Client: Which surface of this minor tail protein from Godonkavirus does the nanobody cover?

Consultant: It covers an acidic patch, neighboring loops and a helical stretch bearing arginines and aromatic residues. Every structure and effect here is a prediction; no binding measurements are involved.

Client: The target sequence is MIVELNRLDVRYVDDIIEMQGPRWYQDRDGDIWQTRLVDGNVQVRMIRQTGKWYSNDTPWHAISEWLDDSARHRRYAPYVVVRSLPEDTPEWLHTNFRKTIAYLQGE

The starting nanobody is QVQLVESGGGLVQAGGSLRLSCAASGRTSSDYYIGWFRQAPGKEREFVAAISWSGGITYYADSVKGRFTISRDNAKNTVYLQMNSLKPEDTAVYYCAARDPFPGKVYDPEDQDYWGQGTQVTVSS

This is the structural model for those sequences.
């Protein structure tokens, strides 16, 4: 069964500066990025790299701070919106993922 | 700008140990990463290990897991690579590398901003 995601207008982006929040994105290498909105600004962090999940205290970065780093970030495109919880996702991320999907559903 | 200086390389017999150091100087941020890459003659530079600024997140190439340990001394702004159970295939020039603080791929040599000059590690049989 495909869950309808009423607030999802694009399924992938080619650069971090195009990311929307809140979302989880998986890049070409299988690494996972997390976004959020703070006062209308999108913030991003990596939450999984090379099969290793990051901790809850991983810093957030405003995507606007890195507008001229595009060539690097395009190398890992596409960044595809994650629509189902990845296997072995640590417990501390489960609530965030469920809230993210609920947001995208229009709840 | 960040400057990186490696030390601790040398000649060691198989099964032996070495500890590499990477002293970092210059401006760093709280989410700055330091890692190690290595390059054997005729081969491409490959990822070995990396550590986050907090010391809480470490990464290892599969070929070194269980034998190498990366650590950081925040007071000295220095990263260490403890290499145990060394094998002849570990022979390479070892490079320290750093990524300026925005998140990137610690294992990708093209995603690194700063490089040291390298230190030779030679493991004899």
């Amino acid at each position: 069964m495909i869950v309808e995601l009423n607030r999802l207008d694009v399924r992938y982006v080619d650069d971090i500066i195009e990311m929307q929040g809140p979302r989880w994105y998986q890049d070409r290498d299988g690494d996972i990025w997390q976004t959020r909105l703070v006062d209308g600004n999108v913030q991003v962090r990596m939450i999984r790299q090379t099969g290793k999940w990051y901790s809850n205290d991983t810093p957030w970065h405003a995507i606007s701070e890195w507008l001229d780093d595009s060539a690097r970030h395009r190398r890992y495109a596409p960044y595809v919106v994650v629509r189902s919880l990845p296997e072995d996702t640590p417990e501390w991320l489960h609530t965030n993922f469920r809230k993210t999907i609920a947001y995208l559903q229009g709840e | 700008q960040v400057q990186l200086v490696e030390s601790g390389g040398g000649l060691v017999q198989a099964g032996g140990s070495l500890r590499l150091s990477c002293a970092a100087s210059g401006r760093t941020s709280s989410d700055y990463y330091i890692g190690w890459f290595r390059q054997a003659p005729g081969k491409e530079r490959e990822f070995v290990a990396a550590i986050s600024w907090s010391g809480g997140i470490t990464y290892y190439a599969d070929s070194v897991k269980g034998r190498f340990t990366i650590s950081r001394d925040n007071a000295k702004n220095t990263v260490y690579l403890q290499m145990n159970s060394l094998k002849p295939e570990d022979t390479a020039v070892y490079y320290c590398a750093a990524r300026d603080p925005f998140p990137g791929k610690v294992y990708d040599p093209e995603d690194q901003d700063y490089w040291g000059q390298g230190t030779q590690v030679t493991v004899s049989s």

Numbering is sequential along each chain, not an antibody scheme. Mutated residues are the binder's, and the partners they touch are the target's.

The first candidate is K105→H in CDR3. The lysine forms salt bridges with target D27, D29 and D31 and packs against M46 and Y76.

Consultant: Predicted affinity falls sharply, and no reliable pose emerges. Histidine is shorter and mostly neutral, so it probably cannot satisfy that acidic cluster.

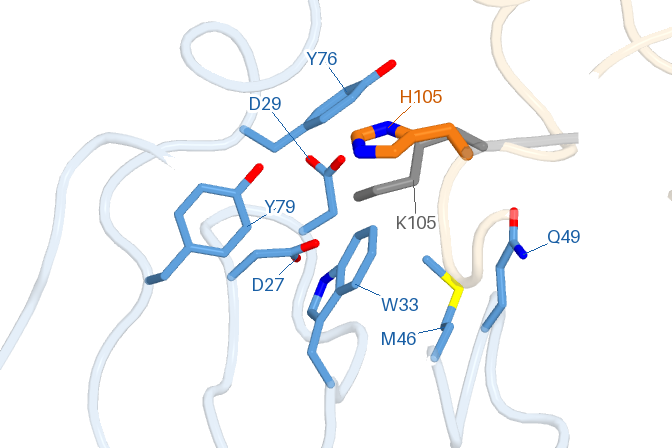
K105→H overlaid on the baseline pose near target D27 and D29, with the old side chain gray, the new orange and target residues blue. Only one of the repeated predictions is pictured each time, with dashes for its possible hydrogen bonds; the text follows the consensus of the predictions, so the two can differ.

Client: What about Y33→D, Y59→V and P103→I? CDR1's Y33 grazes target Y54, CDR2's Y59 rests on Q49 and K52, and CDR3's P103 on W33 and H61.

Consultant: This candidate is predicted to bind more weakly. Its placement is uncertain, and no single mutation can be blamed.

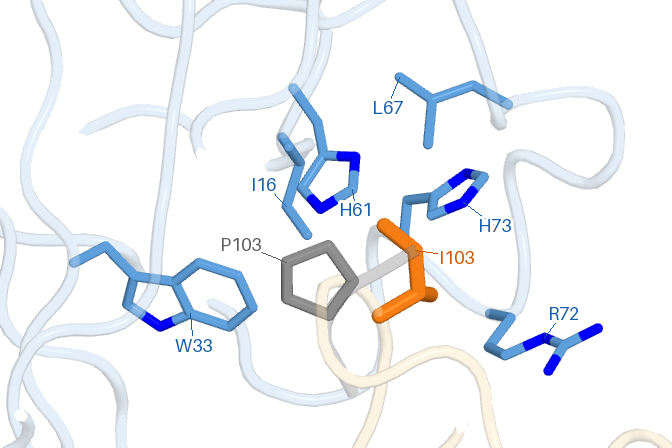
P103→I near target W33 and H61.

Client: And Y59→L, F102→M and D113→S? Y59 lies against Q49 and K52. In CDR3, F102 touches V44, H61, W66 and H73, while D113 pairs with R72.

Consultant: They are predicted to be tolerated, though the baseline stays. Leucine keeps K52, methionine keeps W66 and serine makes no lasting contact, so that salt bridge seems dispensable in this combination.

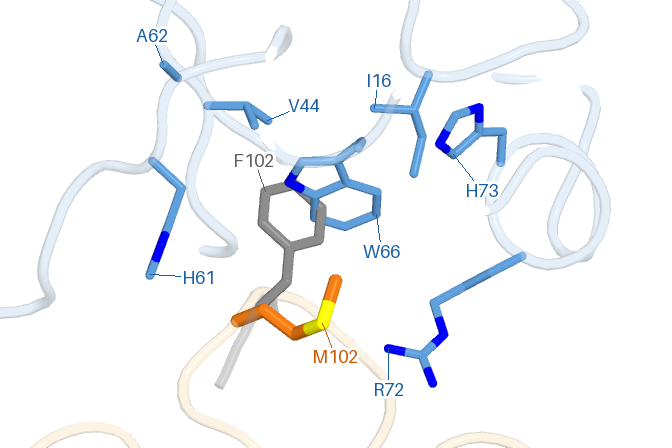
F102→M near target H61 and W66.

Client: What does F102→W do alone, replacing the ring against V44, H61, W66 and H73?

Consultant: Predicted affinity is essentially unchanged. Tryptophan packs on W66 and R72, while binder I57 and G104 lose contacts. The extra bulk apparently just trades one contact for another.

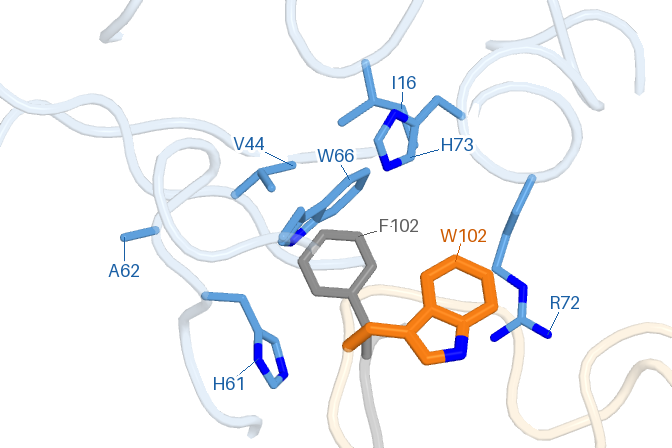
F102→W near target W66 and R72.

Client: Take T58→H, F102→Y and V106→D. CDR2's T58 makes a backbone hydrogen bond to K52, F102 occupies the W66 site, and CDR3's V106 touches Q49 and bonds to it through the backbone.

Consultant: There is no clear predicted change. Histidine loses K52, tyrosine meets E65 and W66, and aspartate keeps both Q49 contacts. A backbone bond can plausibly survive quite different side chains.

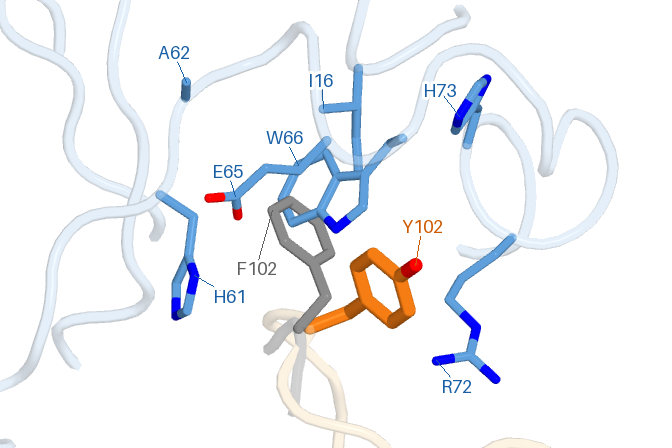
F102→Y near target E65 and W66.

Client: How about T58→P, R99→Y and F102→S? T58 bonds to K52, CDR3's R99 sits near the like-charged R72, and F102 lies against W66 and its neighbors.

Consultant: The set is predicted to impair binding, with no dependable pose. Proline may distort the backbone, or serine may offer W66 too little nonpolar surface.

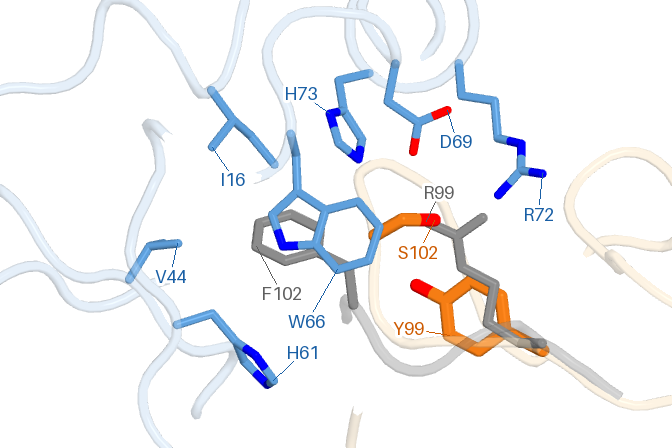
F102→S and R99→Y overlaid on the baseline pose near target W66 and R72.

Client: Consider I57→M, T58→E and P103→H. CDR2's I57 rests on target Y54, T58 bonds to K52, and P103 touches W33 and H61.

Consultant: This is a predicted loss, and the complex is poorly defined. Removing proline could loosen CDR3, though the other mutations may contribute.

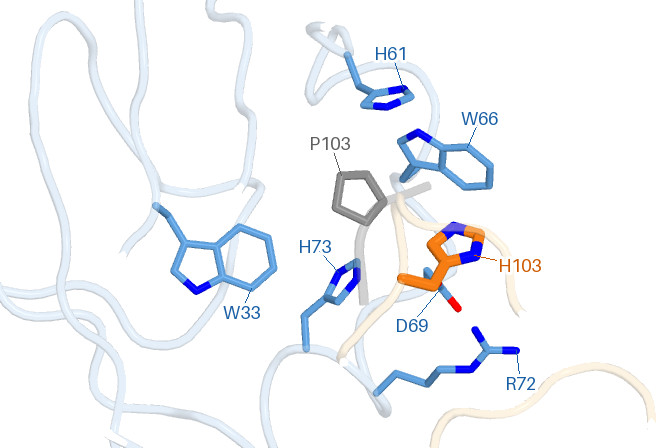
P103→H overlaid on the baseline pose near target W33 and H61.

Client: What about just Y59→W, where tyrosine packs against Q49 and K52?

Consultant: Predicted affinity rises, making this the baseline. Tryptophan hydrogen-bonds to the Q49 backbone and packs on target K52 and Y54. Its broader ring and NH donor probably suit this loop.

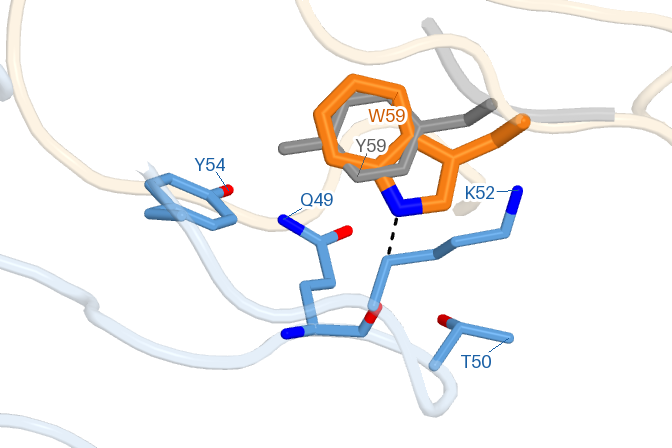
Y59→W near target Q49, K52 and Y54.

Client: On that baseline, how do Y33→R, I57→V and D108→A fare? Y33 grazes target Y54, I57 packs on it, and CDR3's D108 pairs with R75 and hydrogen-bonds to Y76.

Consultant: They are predicted to be damaging. Arginine makes only glancing contact, valine shifts to K52, and alanine merely brushes Y76. Losing the aspartate's polar bonds is one plausible cause.

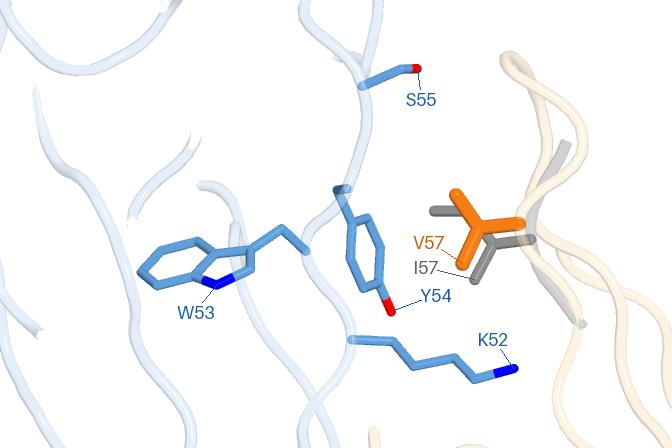
I57→V near target K52 and Y54.

Client: Now S54→Y, V106→F and D111→L. CDR2's S54 hardly reaches target D57, and V106 bonds to Q49 through the backbone. CDR3's D111 pairs with R72 and R75 and bonds to Y76.

Consultant: This candidate is predicted to bind more tightly and becomes the baseline. Tyrosine covers D57 and P59, phenylalanine keeps the backbone bond while covering Q49 and T50, and leucine rests on R72 and H73. Binder R99 also gains a salt bridge with D69. Added packing may outweigh the lost charge pairs, but the credit cannot be divided.

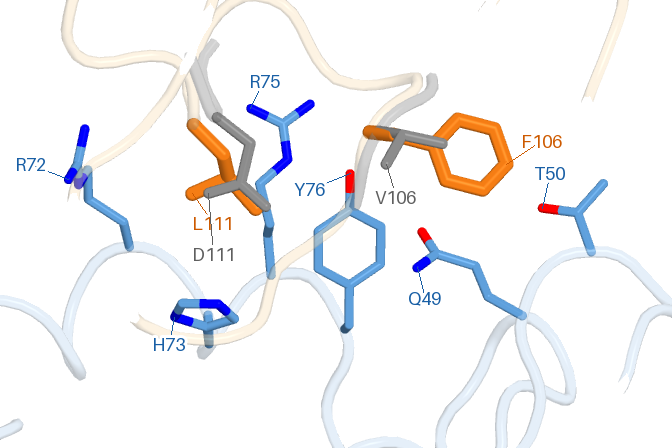
D111→L and V106→F near target Q49, T50, R72 and H73.

Client: What of Y54→S, R99→H and F102→W? Binder Y54 covers D57 and P59, R99 pairs with D69, and F102 touches H61, E65 and W66.

Consultant: A large predicted loss follows. Serine and histidine scarcely reach the target, although tryptophan packs widely, from W33 to W66. Since F102→W alone is neutral on the starting design, the other two are likelier causes.

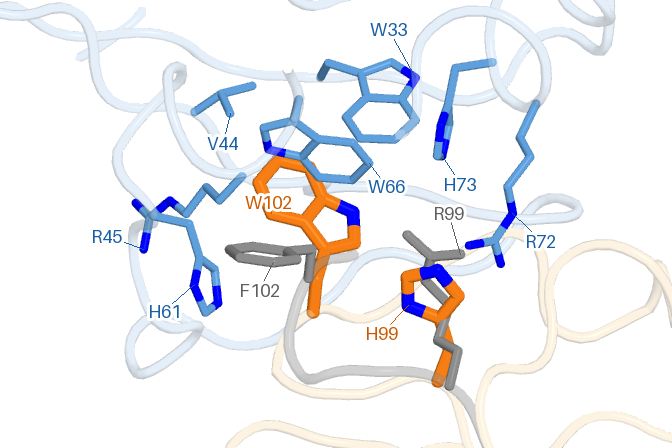
F102→W and R99→H near target W33, W66 and R72.

Client: And Y32→F, F102→V and K105→G? CDR1's Y32 bonds to the P59 backbone and packs on target Y54, T58, P59 and H61. F102 touches H61, E65 and W66, and K105 pairs with target D27 and D31.

Consultant: Predicted affinity falls steeply, leaving no trustworthy pose. Losing lysine's charge could be enough, though the tyrosine hydroxyl and the ring at 102 go too.

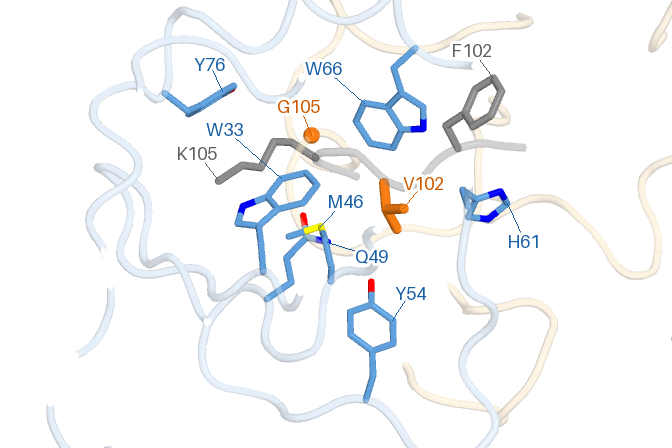
F102→V and K105→G overlaid on the baseline pose near target M46 and W66.

Client: What happens with Y107→L in CDR3? The tyrosine hydrogen-bonds to D29 and packs on Q49 and Y76.

Consultant: It is predicted to be severely damaging, and the binder finds no settled position. Leucine has neither hydroxyl nor flat ring, and this site probably uses both.

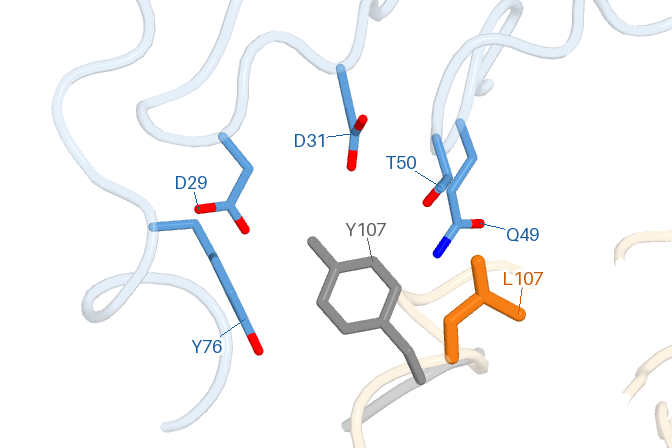
Y107→L near target D29, Q49 and Y76.

Client: And G104→L, at the CDR3 glycine whose backbone bonds to Q49?

Consultant: That is predicted to bind far more weakly. The bond survives and binder K105 even regains D29, so contacts don't explain it. The loop may need glycine's small size or unusual backbone angles.

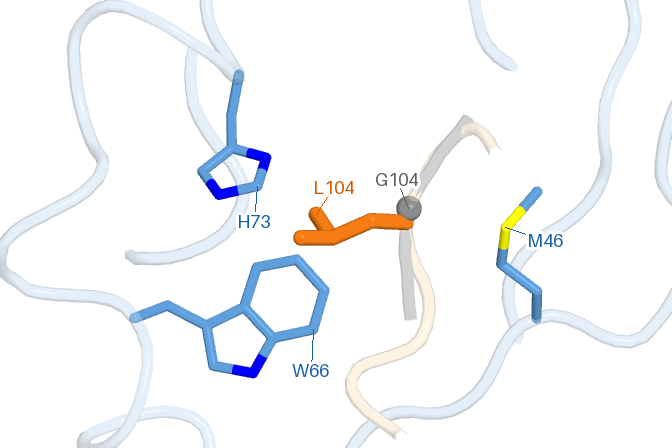
G104→L near target M46, W66 and H73.

Client: Take Y33→F, I57→N and F102→P. Y33 has no stable contact, I57 rests on target K52 and Y54, and F102 on H61, E65 and W66.

Consultant: Together they are predicted to be advantageous and form the new baseline. Phenylalanine reaches target Y54, asparagine packs there too and hydrogen-bonds to S55, including its backbone, and proline keeps the old ring's partners. The new bonds or a stiffer CDR3 could be responsible.

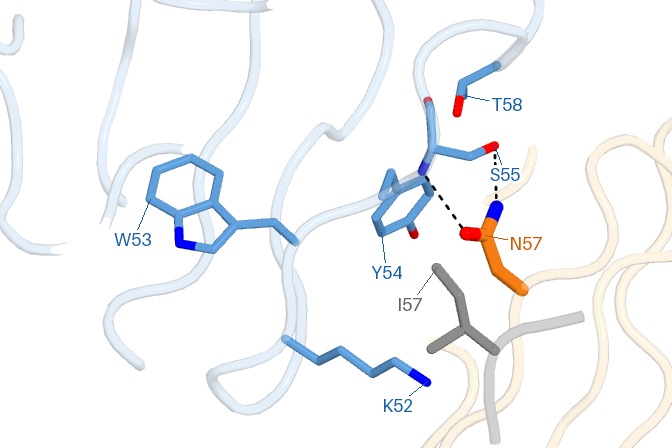
I57→N near target Y54 and S55.

Client: How about Y54→M, K105→N and D108→N? Binder Y54 covers target D57, T58 and P59, K105 pairs with target D27 and D31, and D108 engages R75 and Y76.

Consultant: They are predicted to impair binding greatly, with no credible pose. Two complementary charges vanish along with a ring, and neutral amides probably cannot replace those salt bridges.

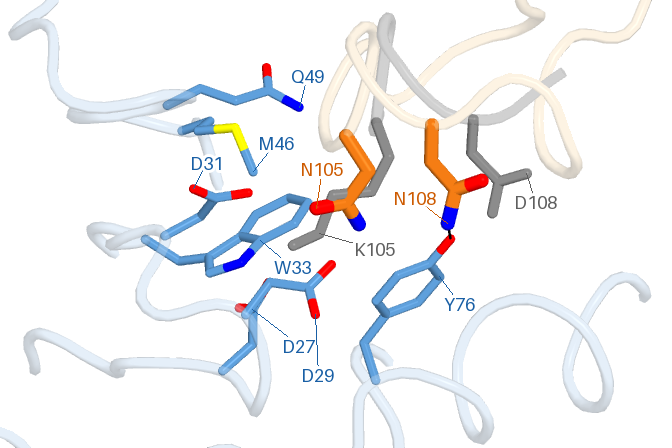
K105→N and D108→N near target D27, D31 and Y76.

Client: What about N57→I, F106→N and E110→D? N57 bonds to S55, F106 covers Q49 and T50, and CDR3's E110 packs and pairs with R75.

Consultant: Predicted affinity falls. Isoleucine retains only target Y54, asparagine only the Q49 backbone bond, and aspartate still pairs with R75. Lost S55 bonds and thinner packing are plausible causes.

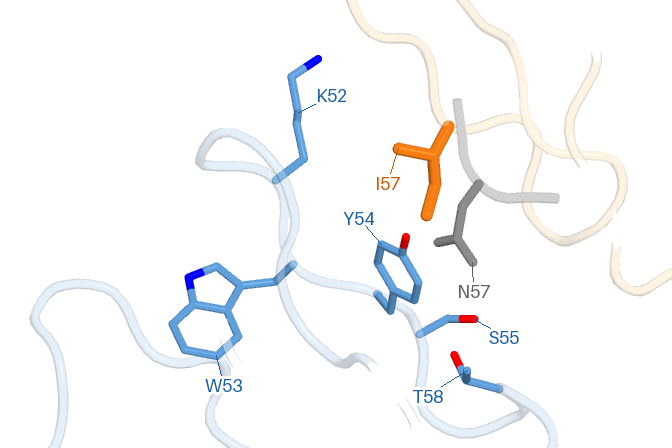
N57→I near target Y54 and S55.

Client: Consider Y54→R, Y107→G and L111→V. Binder Y54 covers target D57 through P59. Y107 bonds to target D29 and D31 and packs on Q49, T50 and Y76, while L111 touches R72 and H73.

Consultant: The predicted loss is large. Arginine and glycine make only faint contact, and valine keeps R72 but not H73. Removing Y107 probably matters, given the result for Y107→L alone.

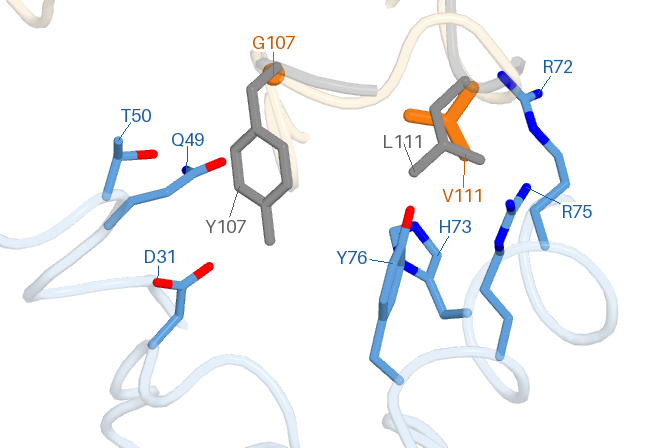
Y107→G and L111→V near target Q49, R72 and Y76.

Client: And P103→G, K105→M and L111→Y? P103 touches H61, K105 pairs with target D27 and D31, and L111 rests on R72 and H73.

Consultant: This candidate is predicted to bind much more weakly, without a convincing pose. Methionine approximates lysine's shape but lacks its charge, a likely cause, though not isolated here.

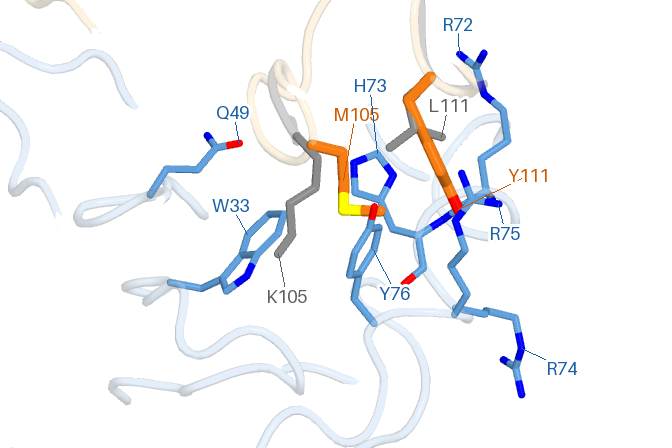
K105→M and L111→Y overlaid on the baseline pose near target R72, H73 and Y76.

Client: Which design comes out best overall?

Consultant: The one carrying Y33→F, S54→Y, I57→N, Y59→W, F102→P, V106→F and D111→L. Its modelled interface is confident, and it is predicted to bind far more tightly than the start.

Its sequence is QVQLVESGGGLVQAGGSLRLSCAASGRTSSDYFIGWFRQAPGKEREFVAAISWYGGNTWYADSVKGRFTISRDNAKNTVYLQMNSLKPEDTAVYYCAARDPPPGKFYDPELQDYWGQGTQVTVSS

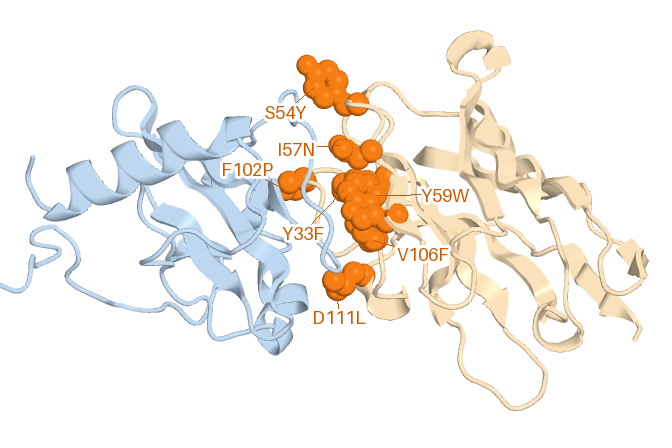
The final complex, with the target pale blue, the binder pale orange and side chains differing from the start as orange spheres.

Client: So what does this target want from a binder?

Consultant: The predictions favor a CDR3 with glycine at 104, lysine at 105 facing the acidic cluster, and tyrosine at 107 bonding to that cluster while packing on Q49 and Y76. Replacing any one alone brings a large predicted loss. In CDR2, they favor tryptophan at 59 against the target's Q49–Y54 loop.

Evidence from combined mutations also favors aromatics at binder positions 33, 54 and 106, asparagine at 57 for S55, leucine at 111 against R72 and H73, and keeping R99, P103 and D108. Position 102 accepts several largely nonpolar side chains against W66, including proline. Avoid neutralizing 105, enlarging 104 or stripping the tyrosine from 107.